The starting design is a 124-residue nanobody set against a carotenoid oxygenase family protein from Synechococcales, possibly just one domain of it. Every structure and binding outcome described here is a computational prediction, and none has been measured.

Target sequence: GERCCEFATVHPRRQGRRHRCVWMAVAQRETGNGPLQAIEKLDMDTGRRWTWSAAPRGFVSEPVLVPHPHNAAEDAGWILSLVWNGARRASDVVILRAGDLQLQAVLRLPLAVPHGLHGSWSRRDITPPAP

Starting nanobody: QVQLQESGGGLVQPGGSLRLSCAASGRTFSSYGMGWFRQAPGKGREFVASIGWDGGETDYTDSVKGRFTISRDNAKNTMYLQMNNLKPEDTATYYCARNGSYLTISSEEDVDHWGQGTQVTVSS

Structure prediction before any mutation:
Amino acid sequence: GERCCEFATVHPRRQGRRHRCVWMAVAQRETGNGPLQAIEKLDMDTGRRWTWSAAPRGFVSEPVLVPHPHNAAEDAGWILSLVWNGARRASDVVILRAGDLQLQAVLRLPLAVPHGLHGSWSRRDITPPAP
Amino acid sequence: QVQLQESGGGLVQPGGSLRLSCAASGRTFSSYGMGWFRQAPGKGREFVASIGWDGGETDYTDSVKGRFTISRDNAKNTMYLQMNNLKPEDTATYYCARNGSYLTISSEEDVDHWGQGTQVTVSS
């Protein structure tokens, strides 16, 4: 769309190939420049969009797709994003269902993590930070 | 498309209790923080309590701490405010509020949808 967006992500098995689904970080406002506060999914075949927003006090980072281990559908799995949580003045990791962006979990970190770090999915388990 | 409907208000004696409910329409109730505000006649609307998207974080204005409890049942798309040991200064119209995001509400600027309000009157 016309909304400011960055960090488009597709299913790993579809990188460099035809893909239907794209996830990206977008500004909350539909026009103009603004901070990235929402995650958007676009179905490129239908033009359908889904949006999950952390506005007004949350700021999102690059979405990372975690594919579903047992479902090969392009939009099966989860989207992870690091969110600056202005209410806590610390970072969260949000976990969204990839297909419809329904919020599934929030992992609260005890400190702020700078945005701009490029992340990727790891198949290793991730240990939560100690409080 | 989102509608918030409060219920449970009424007249109660000092020291009494009421439980307010806020029923939300829409498919994504569990993605949003929620809260309660109140407005006494002749005064501005003030924050009362908030609860995070999953019920894990709560916050209260100082004058109600220990007496009011906010909760939510995401399966029923409903938020509650249990008000105990009510005082005349609790008399107000109480409004259900939804945050535009999963975060807790700290001010009116966080609210993207308001209910129509329910009256609570505490009088001897």

Residues are numbered sequentially along each chain, not by an antibody scheme. The binder meets a mix of strands and loops on the target. In CDR1, S30 and S31 hydrogen-bond to target Q102. In CDR2, W53 lies along target L103 to V106, and E57 forms a salt bridge with target R108. In CDR3, S101 touches target A54 and hydrogen-bonds to the backbone of A55, while Y102 sits among target W52, D92, V94, L103 and V106. Binder L103 rests against target R57 and N85, and binder S106 and D110 make polar contacts with that same arginine. Each trial edits the best design so far, called the incumbent, and is judged against it.

Trial 1 is E57K+T104S, and the predicted binding verdict is unfavorable. Binder E57 pairs with target R108 in the incumbent, whereas binder T104, in CDR3, has no steady partner. The variant cannot be placed reliably on the target. A lysine facing an arginine would turn attraction into repulsion, which is a plausible cause, but the edits come together and neither can be blamed alone. Both are dropped.

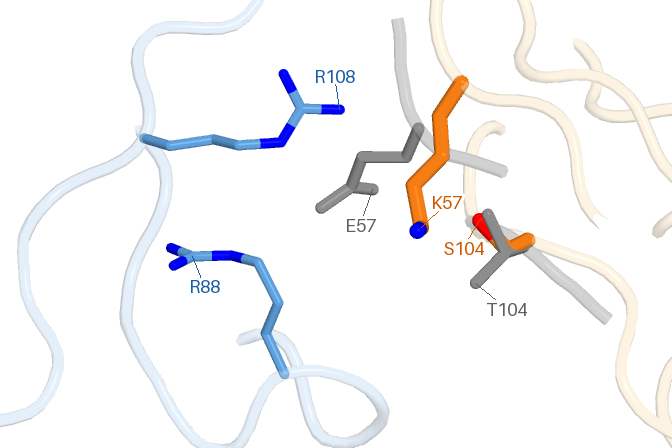
E57K+T104S near target R88 and R108, with old side chains in gray, new ones in orange and target residues in blue. Here and below, any dashes link polar atoms that lie close in one sampled model; the description keeps to bonds found in a majority of the models.

In trial 2, Y102K in the binder greatly weakens predicted binding. The tyrosine ring lies against target W52, V94, L103 and V106, and the residue hydrogen-bonds to target D92. With lysine, no dependable binding arrangement emerges. A positive charge might seem a good match for D92, but the surroundings are mostly hydrophobic, and a thin, charged chain is probably a poor substitute for a broad ring. Y102 stays.

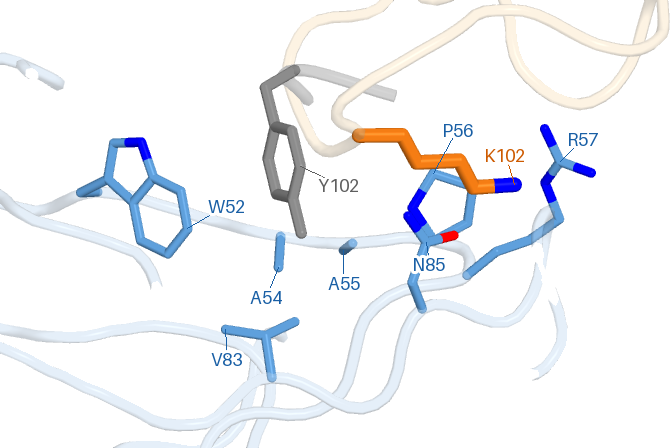
Y102K laid onto the incumbent's pose, with target W52, A54 to R57, V83 and N85.

Under the Y102F variant of trial 3, interaction with the target is predicted to be disfavored. Phenylalanine keeps the ring and removes only the hydroxyl, the group suited to hydrogen bonding with target D92. Even so, the binder's placement becomes uncertain. The penalty is milder than with lysine, suggesting that the ring supplies part of the fit and the hydroxyl completes it. The edit is set aside.

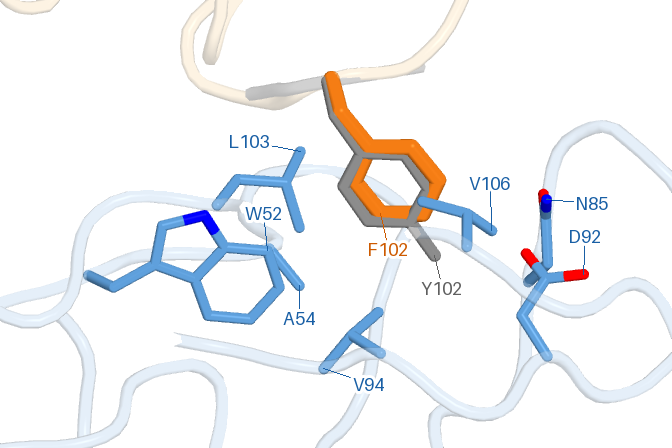
Y102F among target W52, D92, V94, L103 and V106.

In trial 4, S101N improves predicted binding. Binder S101 touches target A54 and hydrogen-bonds to the backbone of A55. Asparagine keeps the A54 contact and bonds to the backbone across S53, A54 and A55, where a target strand runs into a loop. Its amide reaches farther than a serine hydroxyl and can both donate and accept, which likely suits this exposed backbone. Elsewhere, binder D54 gains a salt bridge with target R108, and binder S30 loses its bond to target Q102. N101 joins the incumbent.

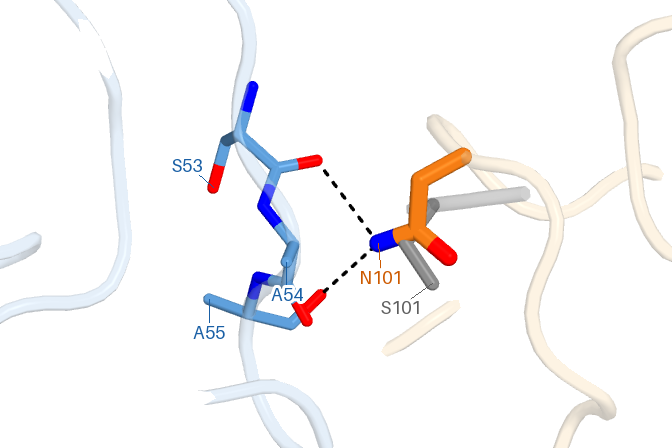
S101N beside target S53, A54 and A55.

Carrying S106L in trial 5, the binder is expected to bind better than the incumbent. The serine touches target R57 and hydrogen-bonds to it. Leucine gives up that bond but lies against both R57 and target A87, while neighboring binder S107 picks up a hydrogen bond to R57. An arginine has a hydrocarbon stem as well as a charged tip, and this arrangement seems to serve both. L106 is carried forward.

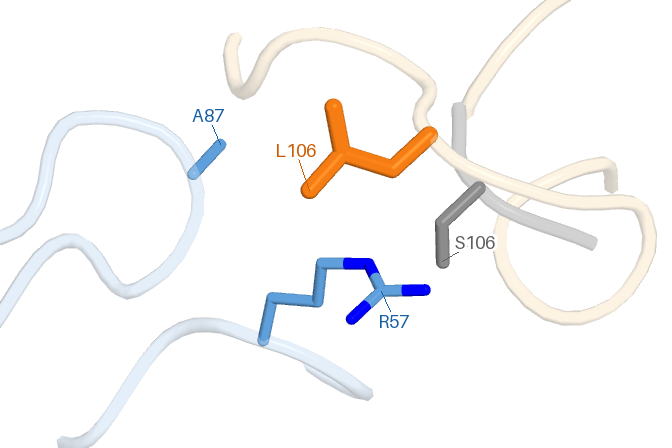
S106L beside target R57 and A87.

The computed verdict on D110N, trial 6, is sharply reduced binding. Binder D110, in CDR3, lies against target R57 and forms a salt bridge with it. Asparagine has almost the same shape but no charge, and the variant finds no trustworthy position on the target. Because so little else changes, the negative charge is very likely what matters here. D110 is retained.

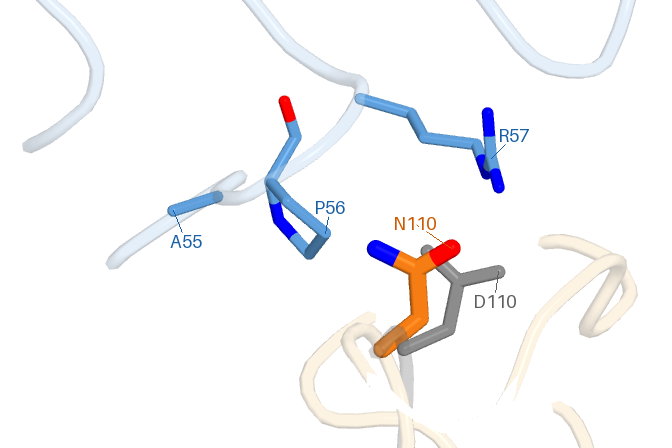
D110N laid onto the incumbent's pose, with target A55, P56 and R57.

Looking at L103N in trial 7, the predicted verdict is unfavorable. Binder L103 rests on target R57 and N85. Asparagine hydrogen-bonds to N85 and touches target A87, but leaves R57. The rest of the interface shifts too: binder S30 regains target Q102 and binder W53 regains target L103 and Q104, while binder D54 loses its salt bridge to target R108 and binder E57 loses a contact with target R88. The new hydrogen bond apparently does not repay the lost nonpolar contact and these shifts, so leucine stays.

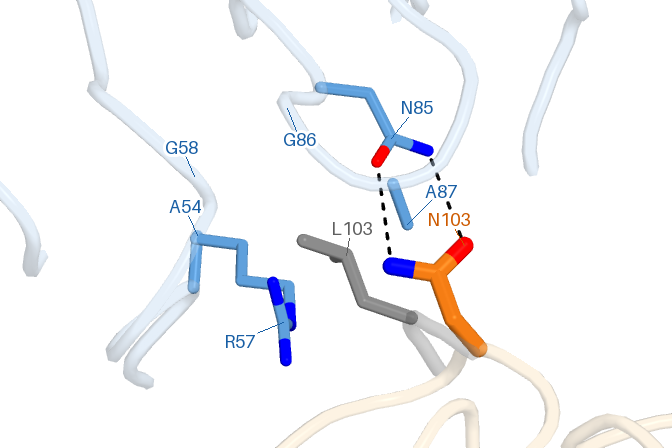
L103N with target A54, R57, G58 and N85 to A87.

In trial 8, L103F in the binder weakens predicted binding. Phenylalanine keeps leucine's contacts with target R57 and N85 and adds G58 and A87. However, the same gains and losses appear in CDR1 and CDR2 as with asparagine, and binder L106 comes away from target R57. The rigid ring may be too bulky to fit without displacing its neighbors. Touching more of the target locally need not help the whole interface, and the edit is discarded.

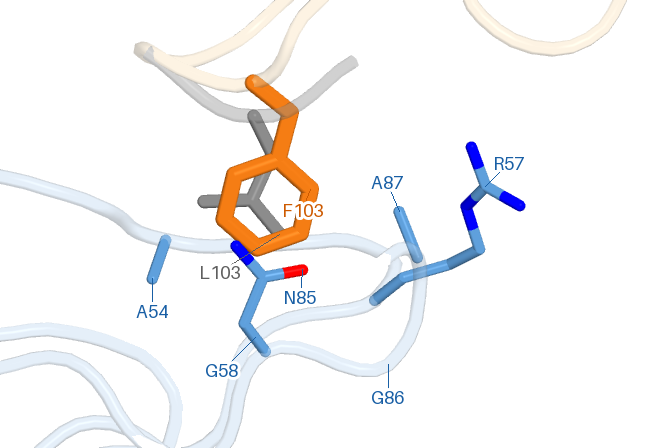
L103F with target A54, R57, G58 and N85 to A87.

Under the W53F variant of trial 9, interaction with the target is predicted to be favored. By this stage binder W53 contacts only target V106, on a strand, and phenylalanine does the same. The new feature is in CDR3, where binder E109 forms a salt bridge with target R57. The smaller ring may let the binder settle a little differently, though the contacts at the edited position do not explain the gain. F53 enters the incumbent.

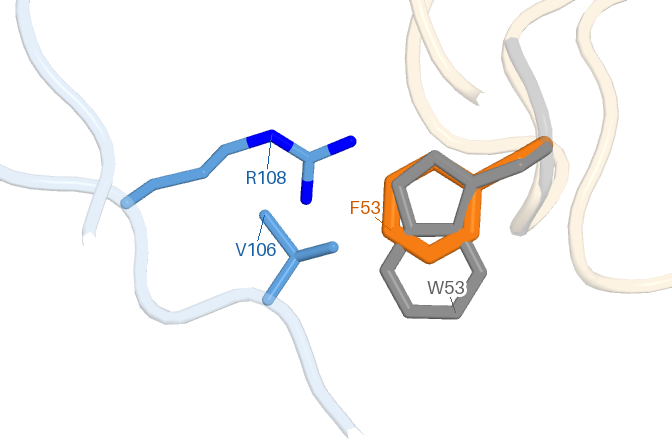
W53F near target V106 and R108.

In trial 10, L103P severely weakens predicted binding. Leucine's contacts with target R57 and N85 give way to a complex with no well-defined geometry. Proline has less reach and restricts the backbone, so it could both uncover this patch and distort CDR3 right beside binder Y102. The incumbent stands.

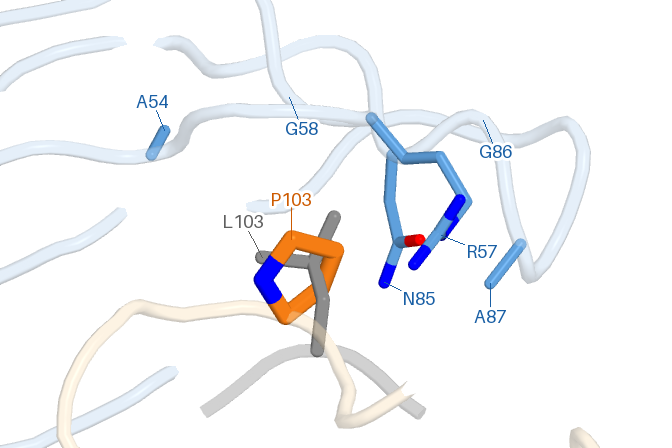
L103P with target A54, R57, G58 and N85 to A87.

Carrying N101S in trial 11, the binder is expected to bind worse than the incumbent. The restored serine still touches target A54, but the hydrogen bonds to the backbone of target S53, A54 and A55 disappear, as does the salt bridge from binder E109 to target R57. New contacts from binder F53 to target L103 and from binder L103 to target A87 do not appear to compensate. This reversal supports the reading of trial 4 in a later background, and N101 stays.

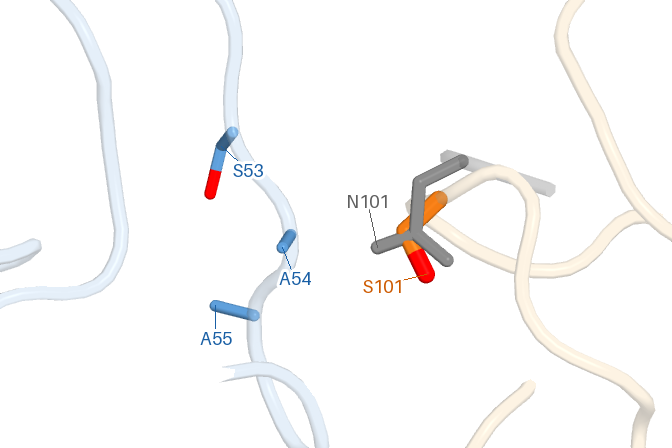
N101S beside target S53, A54 and A55.

The computed verdict on L106Y, trial 12, is reduced binding. Tyrosine touches the same target residues as leucine, R57 and A87, so its own contacts do not account for the loss. Nearby, binder L103 leaves target R57 and touches target A54. As in trial 8, a large ring may be crowding the side chains gathered around the arginine. L106 is kept.

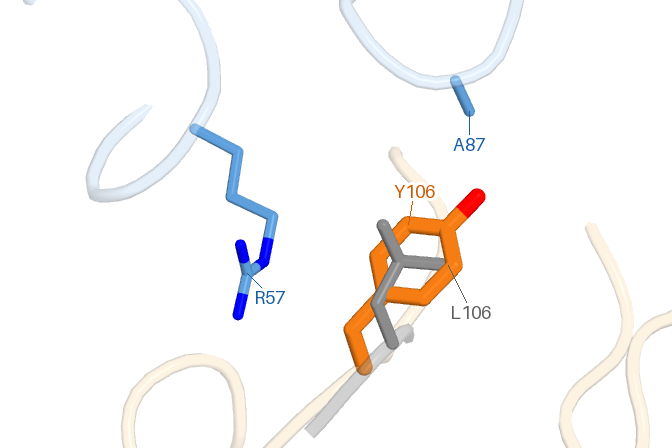
L106Y beside target R57 and A87.

Looking at Y102H+L103T in trial 13, the predicted verdict is strongly unfavorable. In the incumbent, binder Y102 fills the site around target W52 and D92, and binder L103 covers target R57 and N85. The variant has no reliable placement. Both replacements are shorter and more polar, so either or both could leave hydrophobic surface poorly covered, and this trial cannot separate them. Neither is adopted.

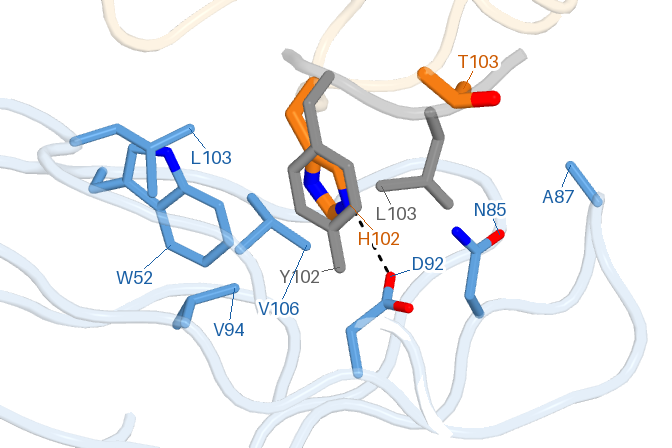
Y102H+L103T with target W52, N85, A87, D92, V94, L103 and V106.

In trial 14, L103R in the binder greatly weakens predicted binding. Where leucine lies against target R57 and N85, arginine yields no convincing complex. It would bring a positive charge up to R57, which the binder otherwise meets with acidic and uncharged side chains, so repulsion is a reasonable inference. The edit is rejected.

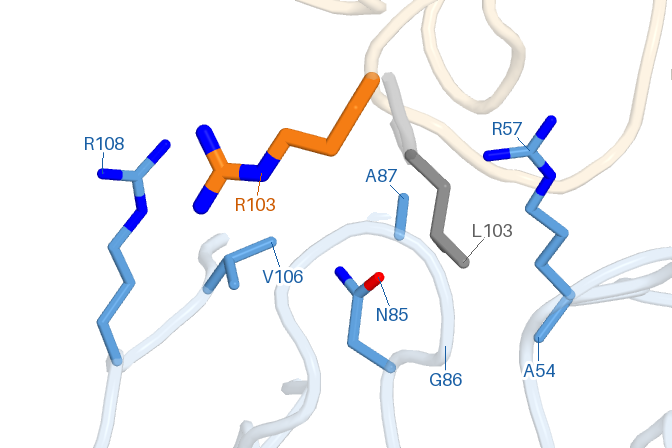
L103R with target A54, R57, N85 to A87, V106 and R108.

Under the L103M+T104I variant of trial 15, interaction with the target is predicted to be favored. Methionine keeps leucine's contacts with target R57 and N85 and extends to G58. Binder residue 104 only grazes target A87, whether it is threonine or isoleucine. A flexible, nonpolar methionine may reach G58 without the crowding suspected for phenylalanine, but isoleucine could also help by shaping the loop, so the gain belongs to the pair. Both edits are carried forward.

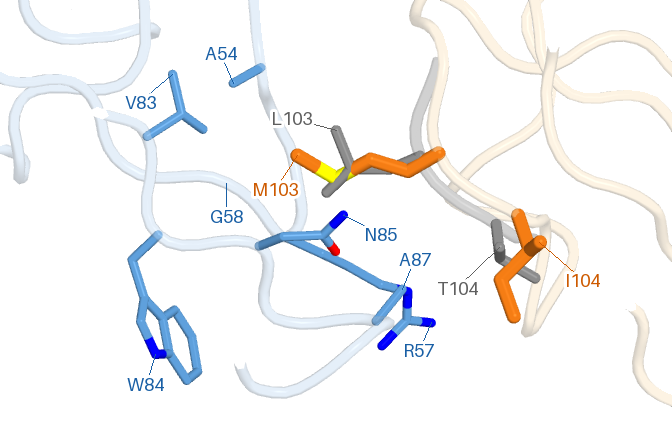
L103M+T104I with target A54, R57, G58, V83 to N85 and A87.

In trial 16, Y102R severely weakens predicted binding. The binder adopts a different pose, in which the arginine touches target S53 and makes none of tyrosine's contacts with target W52, D92, V94, L103 and V106. As with lysine, the chance to pair with D92 does not seem to offset putting a charge in a largely hydrophobic site. Y102 remains.

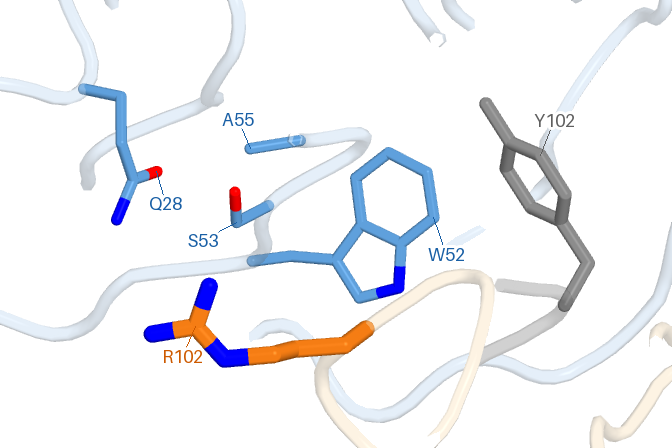
Y102R with the incumbent laid onto the variant's pose, showing target Q28, W52, S53 and A55.

The best design overall is the one from trial 15, which carries W53F+S101N+L103M+T104I+S106L. It is predicted to bind far better than the starting nanobody, and its interface is modelled with confidence.

Final nanobody: QVQLQESGGGLVQPGGSLRLSCAASGRTFSSYGMGWFRQAPGKGREFVASIGFDGGETDYTDSVKGRFTISRDNAKNTMYLQMNNLKPEDTATYYCARNGNYMIILSEEDVDHWGQGTQVTVSS

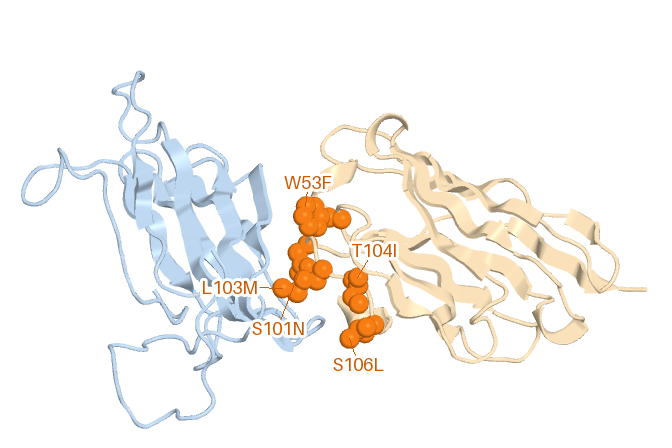
The whole final complex, with the target in pale blue, the binder in pale orange and side chains that differ from the start as orange spheres.

The predictions favor a binder whose CDR3 carries most of the interface. Position 102 wants tyrosine, with a ring for the hydrophobic site around target W52, V94, L103 and V106 and a hydroxyl for target D92. Position 101 prefers asparagine to serine for bonding to the backbone of target S53 to A55. Target R57 is best met with a mix of chemistries: negative charge at binder 110, supported by E109 and S107, and medium-sized nonpolar side chains at binder 103 and 106. Leucine suits 106, and methionine at 103 does well when paired with isoleucine at 104. In CDR2, phenylalanine is favored over tryptophan at 53, against target V106, and the acidic D54 and E57 pair with target R108, though neither is tested alone.

The changes to avoid, by the same predictions, are replacing binder Y102, especially with a charged residue, neutralizing binder D110, putting large rings at binder 103 or 106, and putting asparagine, proline or arginine at 103. More generally, positive charge facing the target's arginines appears unwelcome.